# Nanobody side chains at a charged site on a SnoaL-like protein

The site on this bacterial SnoaL-like domain-containing protein posed a mixed chemical problem: acidic and basic side chains lay interspersed with aromatic and aliphatic ones. A binder had to cover nonpolar surface while supplying partners for any charged groups it shielded from water.

Target sequence: MTNATVLEDLFDRWERVWHEGAFDLVESCVAPSYVRHDEMGDRTVAREDYAAELSRLRQARPDIRIIVYDHSFEGDRAWFRFTMKWTDLESSEVRTRAGLQSYRTEAGRLAETWVIMQPVGSAWSDTVAQASWTGRAPGR

Starting nanobody (VHH) sequence: EVQLVESGGGLVQPGRSLTLSCAASGFDVSDYPTGWYRQAPGKQRELVAAIHYSSTSYADSVKGRFTISRDNAKNSIYLQMNSLRPEDTALYYCAASDFLTNDGYWGQGTQVTVSS

In silico complex, binder last:
């Protein structure tokens, strides 16, 4: 299995966790220890804590979507250009946030990430998004 | 509504210690990345220390001198600042972010001045 195929399968599973709540897939997606780099600095998070945080996010934003416009896989690295979109439950307003994110993987699992996001209200101006995070059609 | 209120700043002599406190409301400090930033005159705001679950991180310039801690029962975070130096003089901000969305929340800041 090529590294590209490994990453495609990984991010197809990870998209299902985010968009479908398929939390039984988390152990196959995320390394036991996961490092995140963003404006709050470097943080190491246990896989179980990451899953708990995503579960809380999905409860607060049940229609959340991460819309990907570009991606690139090379070796054990992945890069995404995306817009996060959700409906604010209190105001009923649609909110967006544009971002870039890269990942390092280990043994076919997410191990480390670097994230930059623009303020709430931002979005990339693209009119067409990829059919899925990997560009492959979701479900057959 | 998310609120962060800092206290404990002041004027101190070099080599002395201060403890900064940050009381949080509207979220549980145990669930979100929280930390301390500082901004000196004419400089960009920089991360000093952060805490999320069991992970802590520190700016290189404060390692070994500063310690971040959290009290979940009081919903507060603290910065213990030892061996203070004039270059630690800054406005110190308590901050929190949503881990996955990076939505950021900031306090008003508390001034620390280290001067003989």

All structures and binding outcomes here were computed, and none were measured. Residues are numbered sequentially along each chain, without an antibody numbering scheme.

## 1. Design G35F+Y53H+S57I+N102I

The predicted affinity of the G35F+Y53H+S57I+N102I variant decreased relative to the starting design. The changes spanned all three CDRs and mostly added hydrophobic bulk. Neither nanobody could be placed reliably on the target, so no contacts explained the drop.

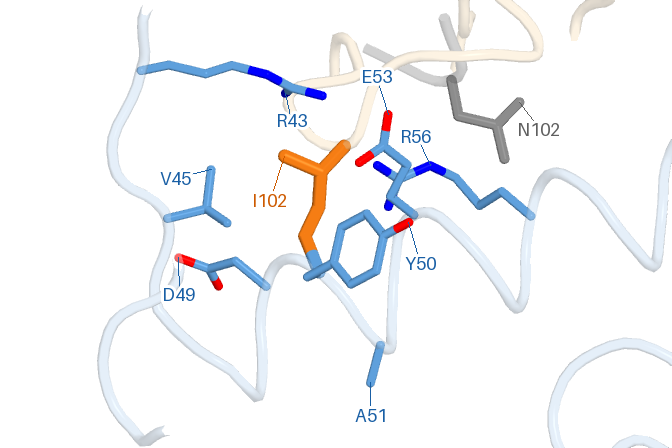
N102I near target R43, V45, Y50 and E53, with the old binder laid onto the new pose, the old side chain gray, the new one orange and target residues blue. Each close-up shows one of several predicted models, with close polar atoms joined by dashes; the description keeps to bonds found in a majority of the models.

## 2. Design S57T+F99L+T101R+D103A

Per the model, S57T+F99L+T101R+D103A probably impaired recognition of the target compared with the start. CDR2 gained a methyl group, while CDR3 lost an aromatic ring and became more positive. The binding mode remained uncertain, leaving the cause open.

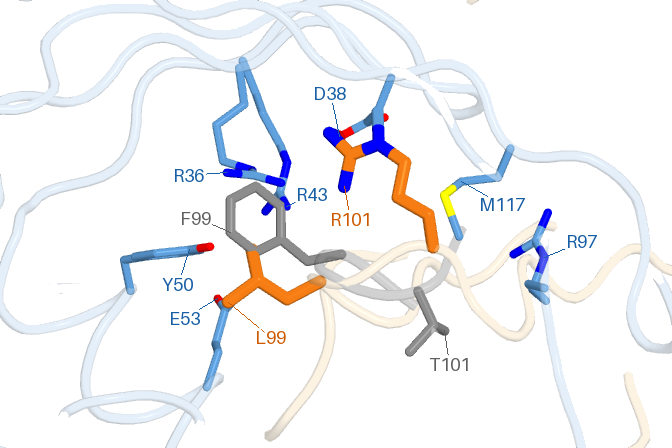
F99L and T101R with target R36, D38, Y50, E53 and R97.

## 3. Design N102R

By the model's reckoning, the N102R variant was a weaker binder than the start. A long, cationic side chain replaced a small amide in CDR3, but despite the site's many acidic residues, no dependable complex emerged.

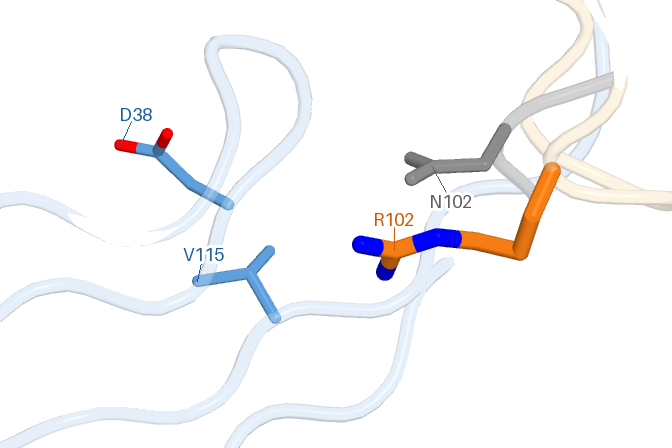
N102R near target D38 and V115, with the old binder laid onto the new pose.

## 4. Design F99R

When F99R was introduced into the starting binder, predicted binding weakened. The change traded a CDR3 aromatic ring for a charged group that is costly to bury, although the placement was too uncertain to confirm that explanation.

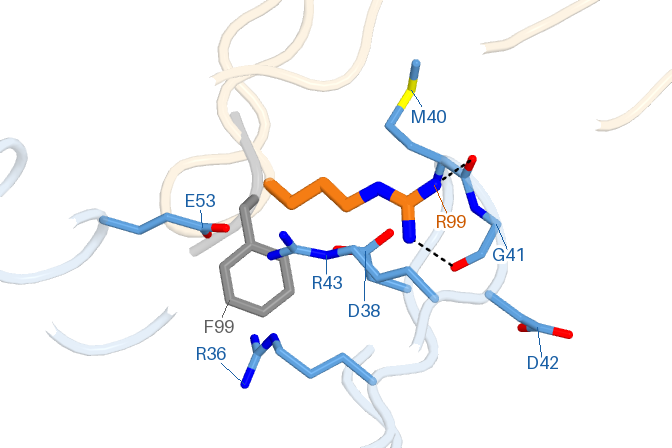
F99R with target R36, D38, M40, R43 and E53.

## 5. Design S57N

The S57N variant's computed affinity increased greatly over the start, and the nanobody now took up a well-defined position. In CDR2, N57 lay against target R43 and hydrogen-bonded to the backbone of target T44. An amide reaches farther than a serine hydroxyl and has separate donor and acceptor groups, which may have suited this stretch of strand. S57N was carried forward as the best design so far.

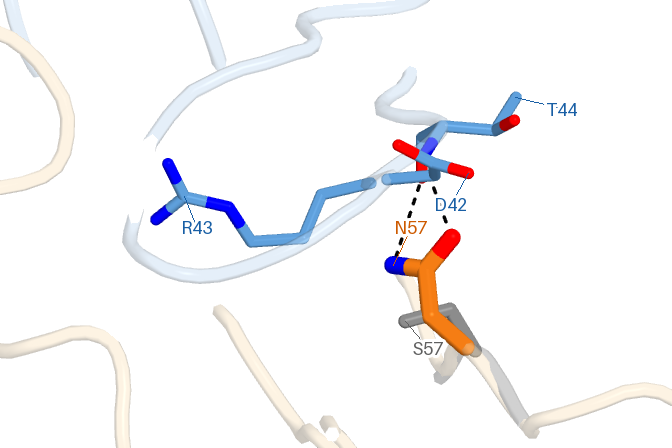
S57N beside target D42, R43 and T44, with the old binder laid onto the new pose.

## 6. Design P33V+H52Y+N102H

Per the model, P33V+H52Y+N102H probably impaired recognition relative to the S57N design. In CDR1, P33 had only grazed target E53, whereas V33 rested on target M40 and R43. In CDR2, Y52 kept the histidine's hydrogen bond to target E53 and also reached target R43 and V45. In CDR3, N102 had bonded to target D38; H102 bonded to target E39 instead, touched target M117 and made a backbone hydrogen bond to target R97.

Elsewhere, binder D31 came close to the like-charged target E53, though binder D98 moved away from it. Binder N57 and W106 lost their packing against target R43 and M40, respectively. The costs may have outweighed the new contacts.

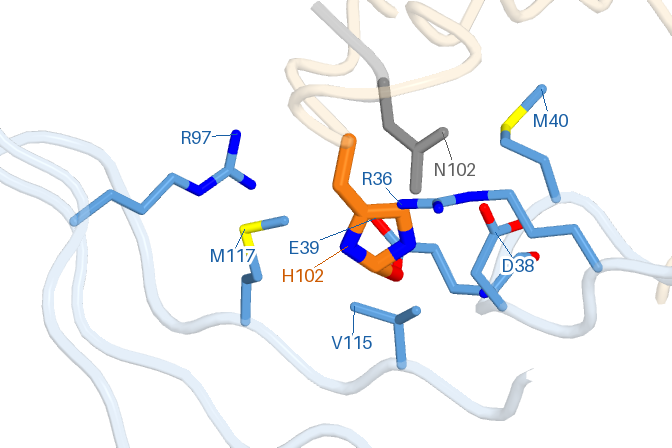
N102H among target D38, E39, M40, R97 and M117.

## 7. Design H52Y

By the model's reckoning, H52Y alone made a far weaker binder than the best design so far. Binder H52 had both touched and hydrogen-bonded to target E53, and with tyrosine the complex was no longer reliably defined. The larger ring may have fitted poorly among the neighbouring residues of this design.

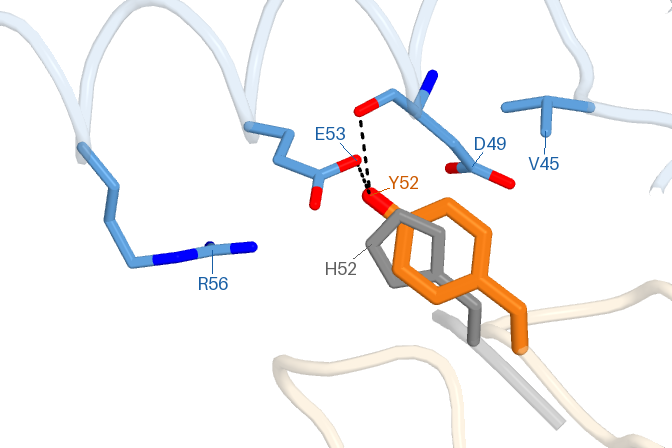
H52Y with target V45, D49, E53 and R56.

## 8. Design S97Q+F99L+N102H

With S97Q+F99L+N102H introduced into CDR3 of the S57N design, modelled binding weakened. Binder S97 had scarcely reached the target, while Q97 hydrogen-bonded to target D38 and R43. Binder H102 kept the bond to target D38 and met target V115 and M117. Binder L99 retained most of the phenylalanine's partners but lost target R43, and binder L100 lost its backbone bond to target R36. A smaller side chain at binder position 99 may have loosened the loop, but its effect was not isolated.

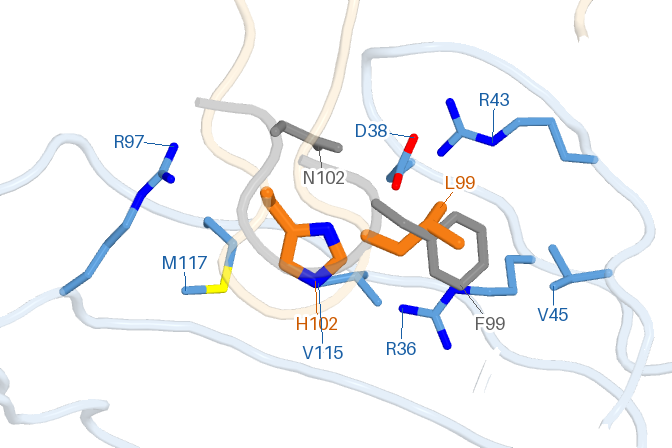
F99L and N102H with target R36, D38, R43, V115 and M117.

## 9. Design N102H

The N102H variant's predicted affinity fell sharply from that of the best design so far. Binder N102 had hydrogen-bonded to target D38 while lying against target E39 and M40. With histidine, no trustworthy placement remained, suggesting that the ring could not simply stand in for the amide in this background.

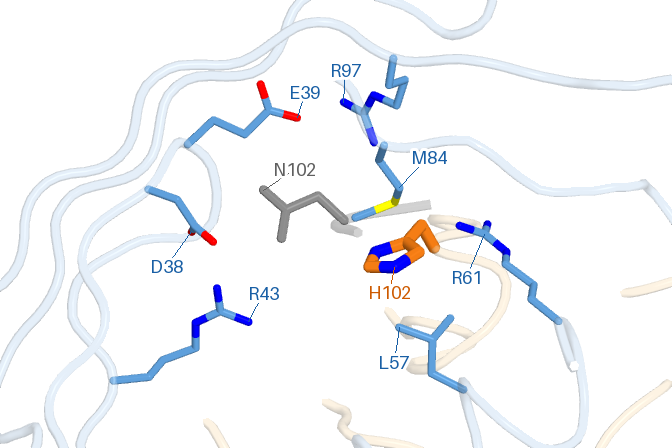
N102H near target D38, E39, R61 and R97, with the variant laid onto the earlier design's pose.

## 10. Design H52K+N57E+N102H

Per the model, H52K+N57E+N102H probably impaired recognition severely compared with the S57N design. The replaced residues had hydrogen-bonded to target E53, T44 and D38, respectively, and the variant had no clear binding mode. N102H alone had already caused a large drop, so the parts played by the two new charges could not be judged.

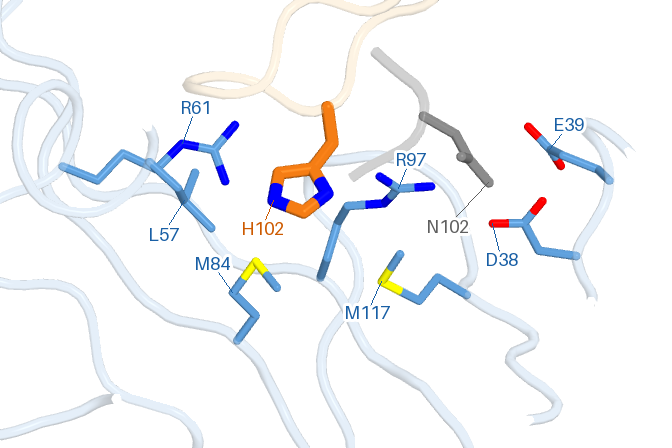
N102H near target D38, E39, R97 and M117, with the variant laid onto the earlier design's pose.

## 11. Design P33Y+N57S+T101Y+N102H

By the model's reckoning, the P33Y+N57S+T101Y+N102H variant bound far more weakly than the best design so far. It undid the helpful S57N change and added bulky rings at binder positions 33 and 101, where the compact T101 had sat against target L57. The complex became uncertain, and any of the four changes could have contributed.

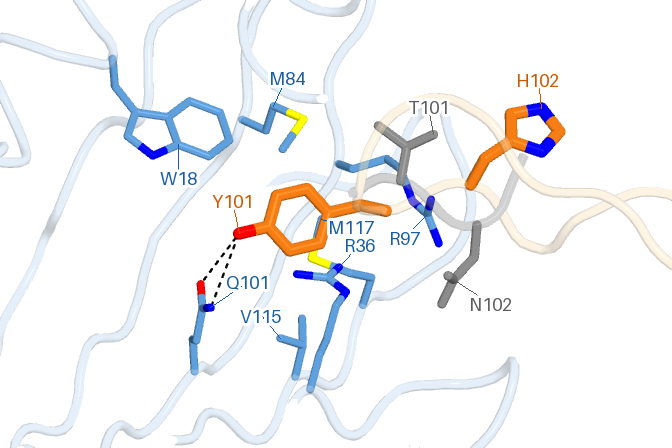
T101Y and N102H with target W18, R36, M84, R97 and M117.

## 12. Design D31T+S97M+N102H

When D31T+S97M+N102H was introduced into the S57N design, predicted binding improved. In CDR1, D31 had made a backbone bond to target R56; the neutral T31 hydrogen-bonded to target E53, which an aspartate would tend to repel. Binder M97 extended over target E39 and M40, where serine had made little contact. Binder H102 hydrogen-bonded to target R36, D38 and E39 and nestled against target V115 and M117.

Binder P33 and A50 also closed in on target M40, and binder H52 switched its hydrogen bond from target E53 to R43. Since N102H alone had been harmful, one or both companion changes probably helped accommodate it. All three were carried forward.

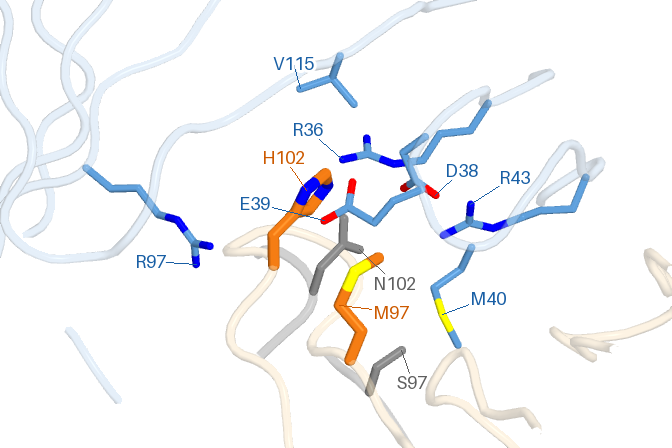
N102H and S97M with target R36, D38, E39, M40 and V115.

## 13. Design G104K

The G104K variant's computed affinity increased over design 12. In CDR3, G104 had made no lasting contact, whereas K104 lay along target E39 and formed a salt bridge with it. That charge pair apparently outweighed several losses, including the bond from binder T31 to target E53 and the contact of binder F99 with target V45. G104K was kept.

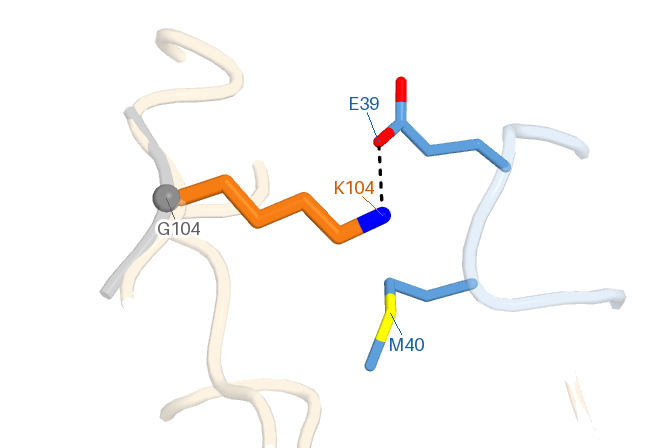
G104K beside target E39 and M40.

## 14. Design Y53K

Per the model, Y53K probably impaired recognition relative to design 13. In CDR2, Y53 had covered target V45 and D49. Lysine touched only target D49, without forming a salt bridge, and binder H102 lost its bond to target R36. The opposite charge seemingly did not repay the lost aromatic packing in this setting.

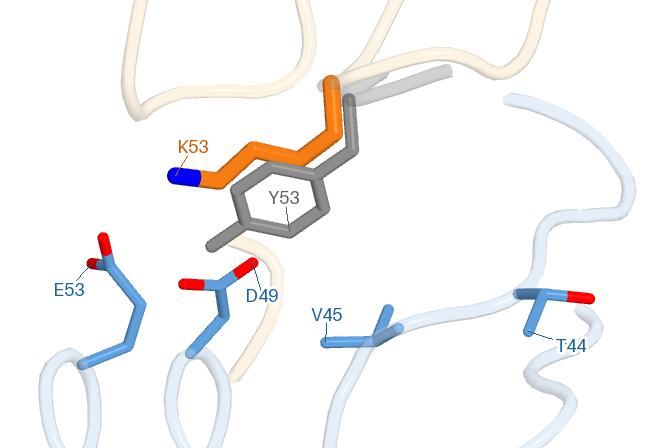
Y53K with target T44, V45, D49 and E53.

## 15. Design P33V+T34M+H52Y+Y53K

By the model's reckoning, the P33V+T34M+H52Y+Y53K variant was a stronger binder than design 13, the best design so far. Binder V33 kept proline's contacts with target M40 and R43, and binder M34, like the threonine before it, only brushed target M40. Binder Y52 gave up a hydrogen bond to target R43 but lay across both target R43 and V45, while binder K53 hardly reached target D49. Binder F99 regained target V45, though binder H102 again lost its bond to target R36.

H52Y and Y53K had each been harmful alone, albeit in different backgrounds. Together they moved a tyrosine one position along CDR2, which may have kept target V45 covered without crowding two large rings together. No single change could be credited, and all four were carried forward.

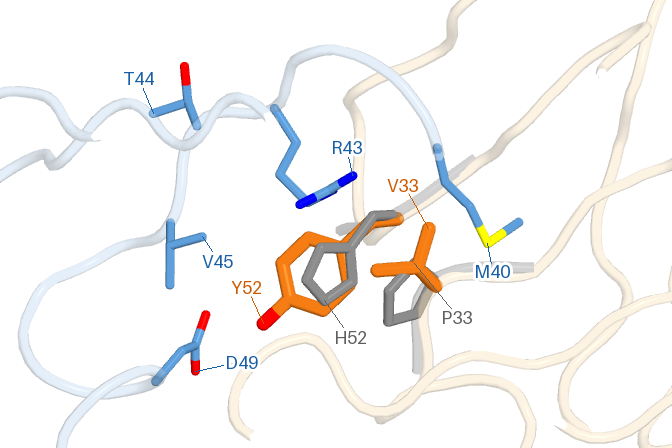
H52Y and P33V with target M40, R43, V45 and D49.

## 16. Design V33T+Y52R+S55K+D103S

Once V33T+Y52R+S55K+D103S was introduced into design 15, predicted binding weakened greatly and the nanobody's position became uncertain. Binder V33, Y52 and S55 had all touched target R43, so two new positive charges there may have been repelled. In CDR3, D103S also removed the carboxylate that had formed salt bridges with target R61 and R97. These possible costs could not be separated.

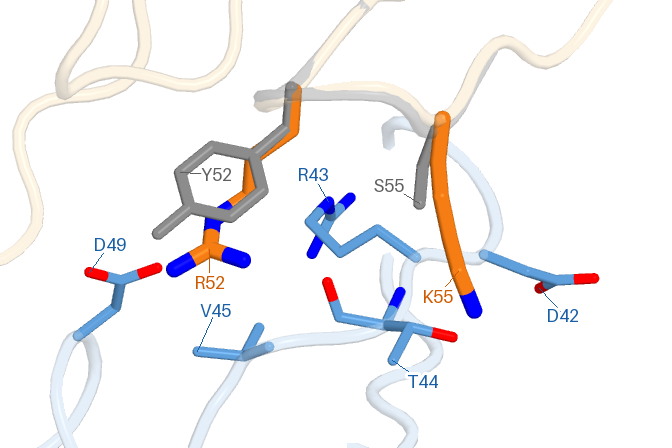
Y52R and S55K near target D42, R43, T44 and V45, with the variant laid onto the earlier design's pose.

## 17. Design V33L+S55M+L100N+D103S

The V33L+S55M+L100N+D103S variant's modelled affinity dropped far below that of design 15. In CDR3, L100 had nestled among target W18, Y50, E53, L54 and L57, a largely nonpolar patch ill suited to asparagine. The variant bound in a different orientation, with binder L33 on target T87 and L89, and binder M55 on target R58 and P62. Binder N100 merely grazed target K85, and binder S103 had no steady partner. Losing a hydrophobic anchor and the salt bridges together plausibly destabilized the earlier arrangement.

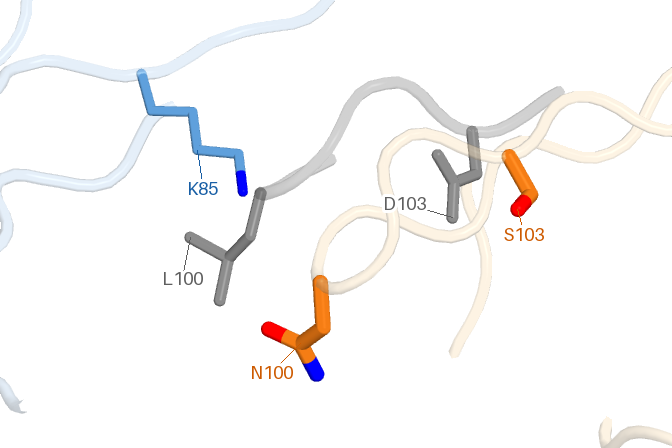
L100N and D103S with target K85, the old binder laid onto the new pose.

## What the predictions favored

Design 15 was the best overall and was predicted to bind far better than the start. It carried D31T+P33V+T34M+H52Y+Y53K+S57N+S97M+N102H+G104K.

Final sequence: EVQLVESGGGLVQPGRSLTLSCAASGFDVSTYVMGWYRQAPGKQRELVAAIYKSSTNYADSVKGRFTISRDNAKNSIYLQMNSLRPEDTALYYCAAMDFLTHDKYWGQGTQVTVSS

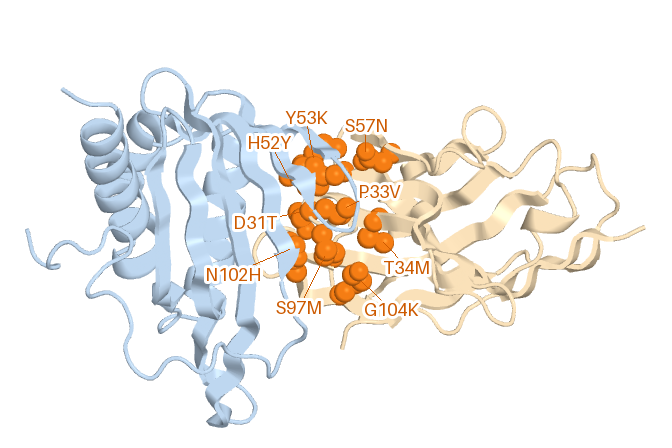
The final complex, with the target pale blue, the binder pale orange and side chains that differ from the start as orange spheres.

The predictions favored a CDR3 with a hydrophobic tip followed by matched charges. An aromatic F99 lay on target R36, V45, Y50 and E53, an aliphatic L100 occupied the patch around target W18, and a compact T101 met target L57, R61 and M84. The binder's acidic D103 paired with target R61 and R97, and its basic K104 with target E39.

They also favored surrounding target M40 with nonpolar surface, supplied by binder V33, A50 and M97 and by framework Y37 and L47. In CDR2, Y52 covered target R43 and V45, while the small polar S55 and N57 bonded to the target backbone, at T44 and D42 respectively in the final complex. S57N and G104K were the only gains traced to single changes; H52Y, Y53K and N102H appeared in improved designs only alongside other changes.

The predictions argued against arginine at binder positions 99 and 102, at least in the starting design. On the less direct evidence of combined changes, they also favored avoiding added positive charge beside target R43, a polar residue at binder position 100, and loss of the binder's amide at 57 or acid at 103.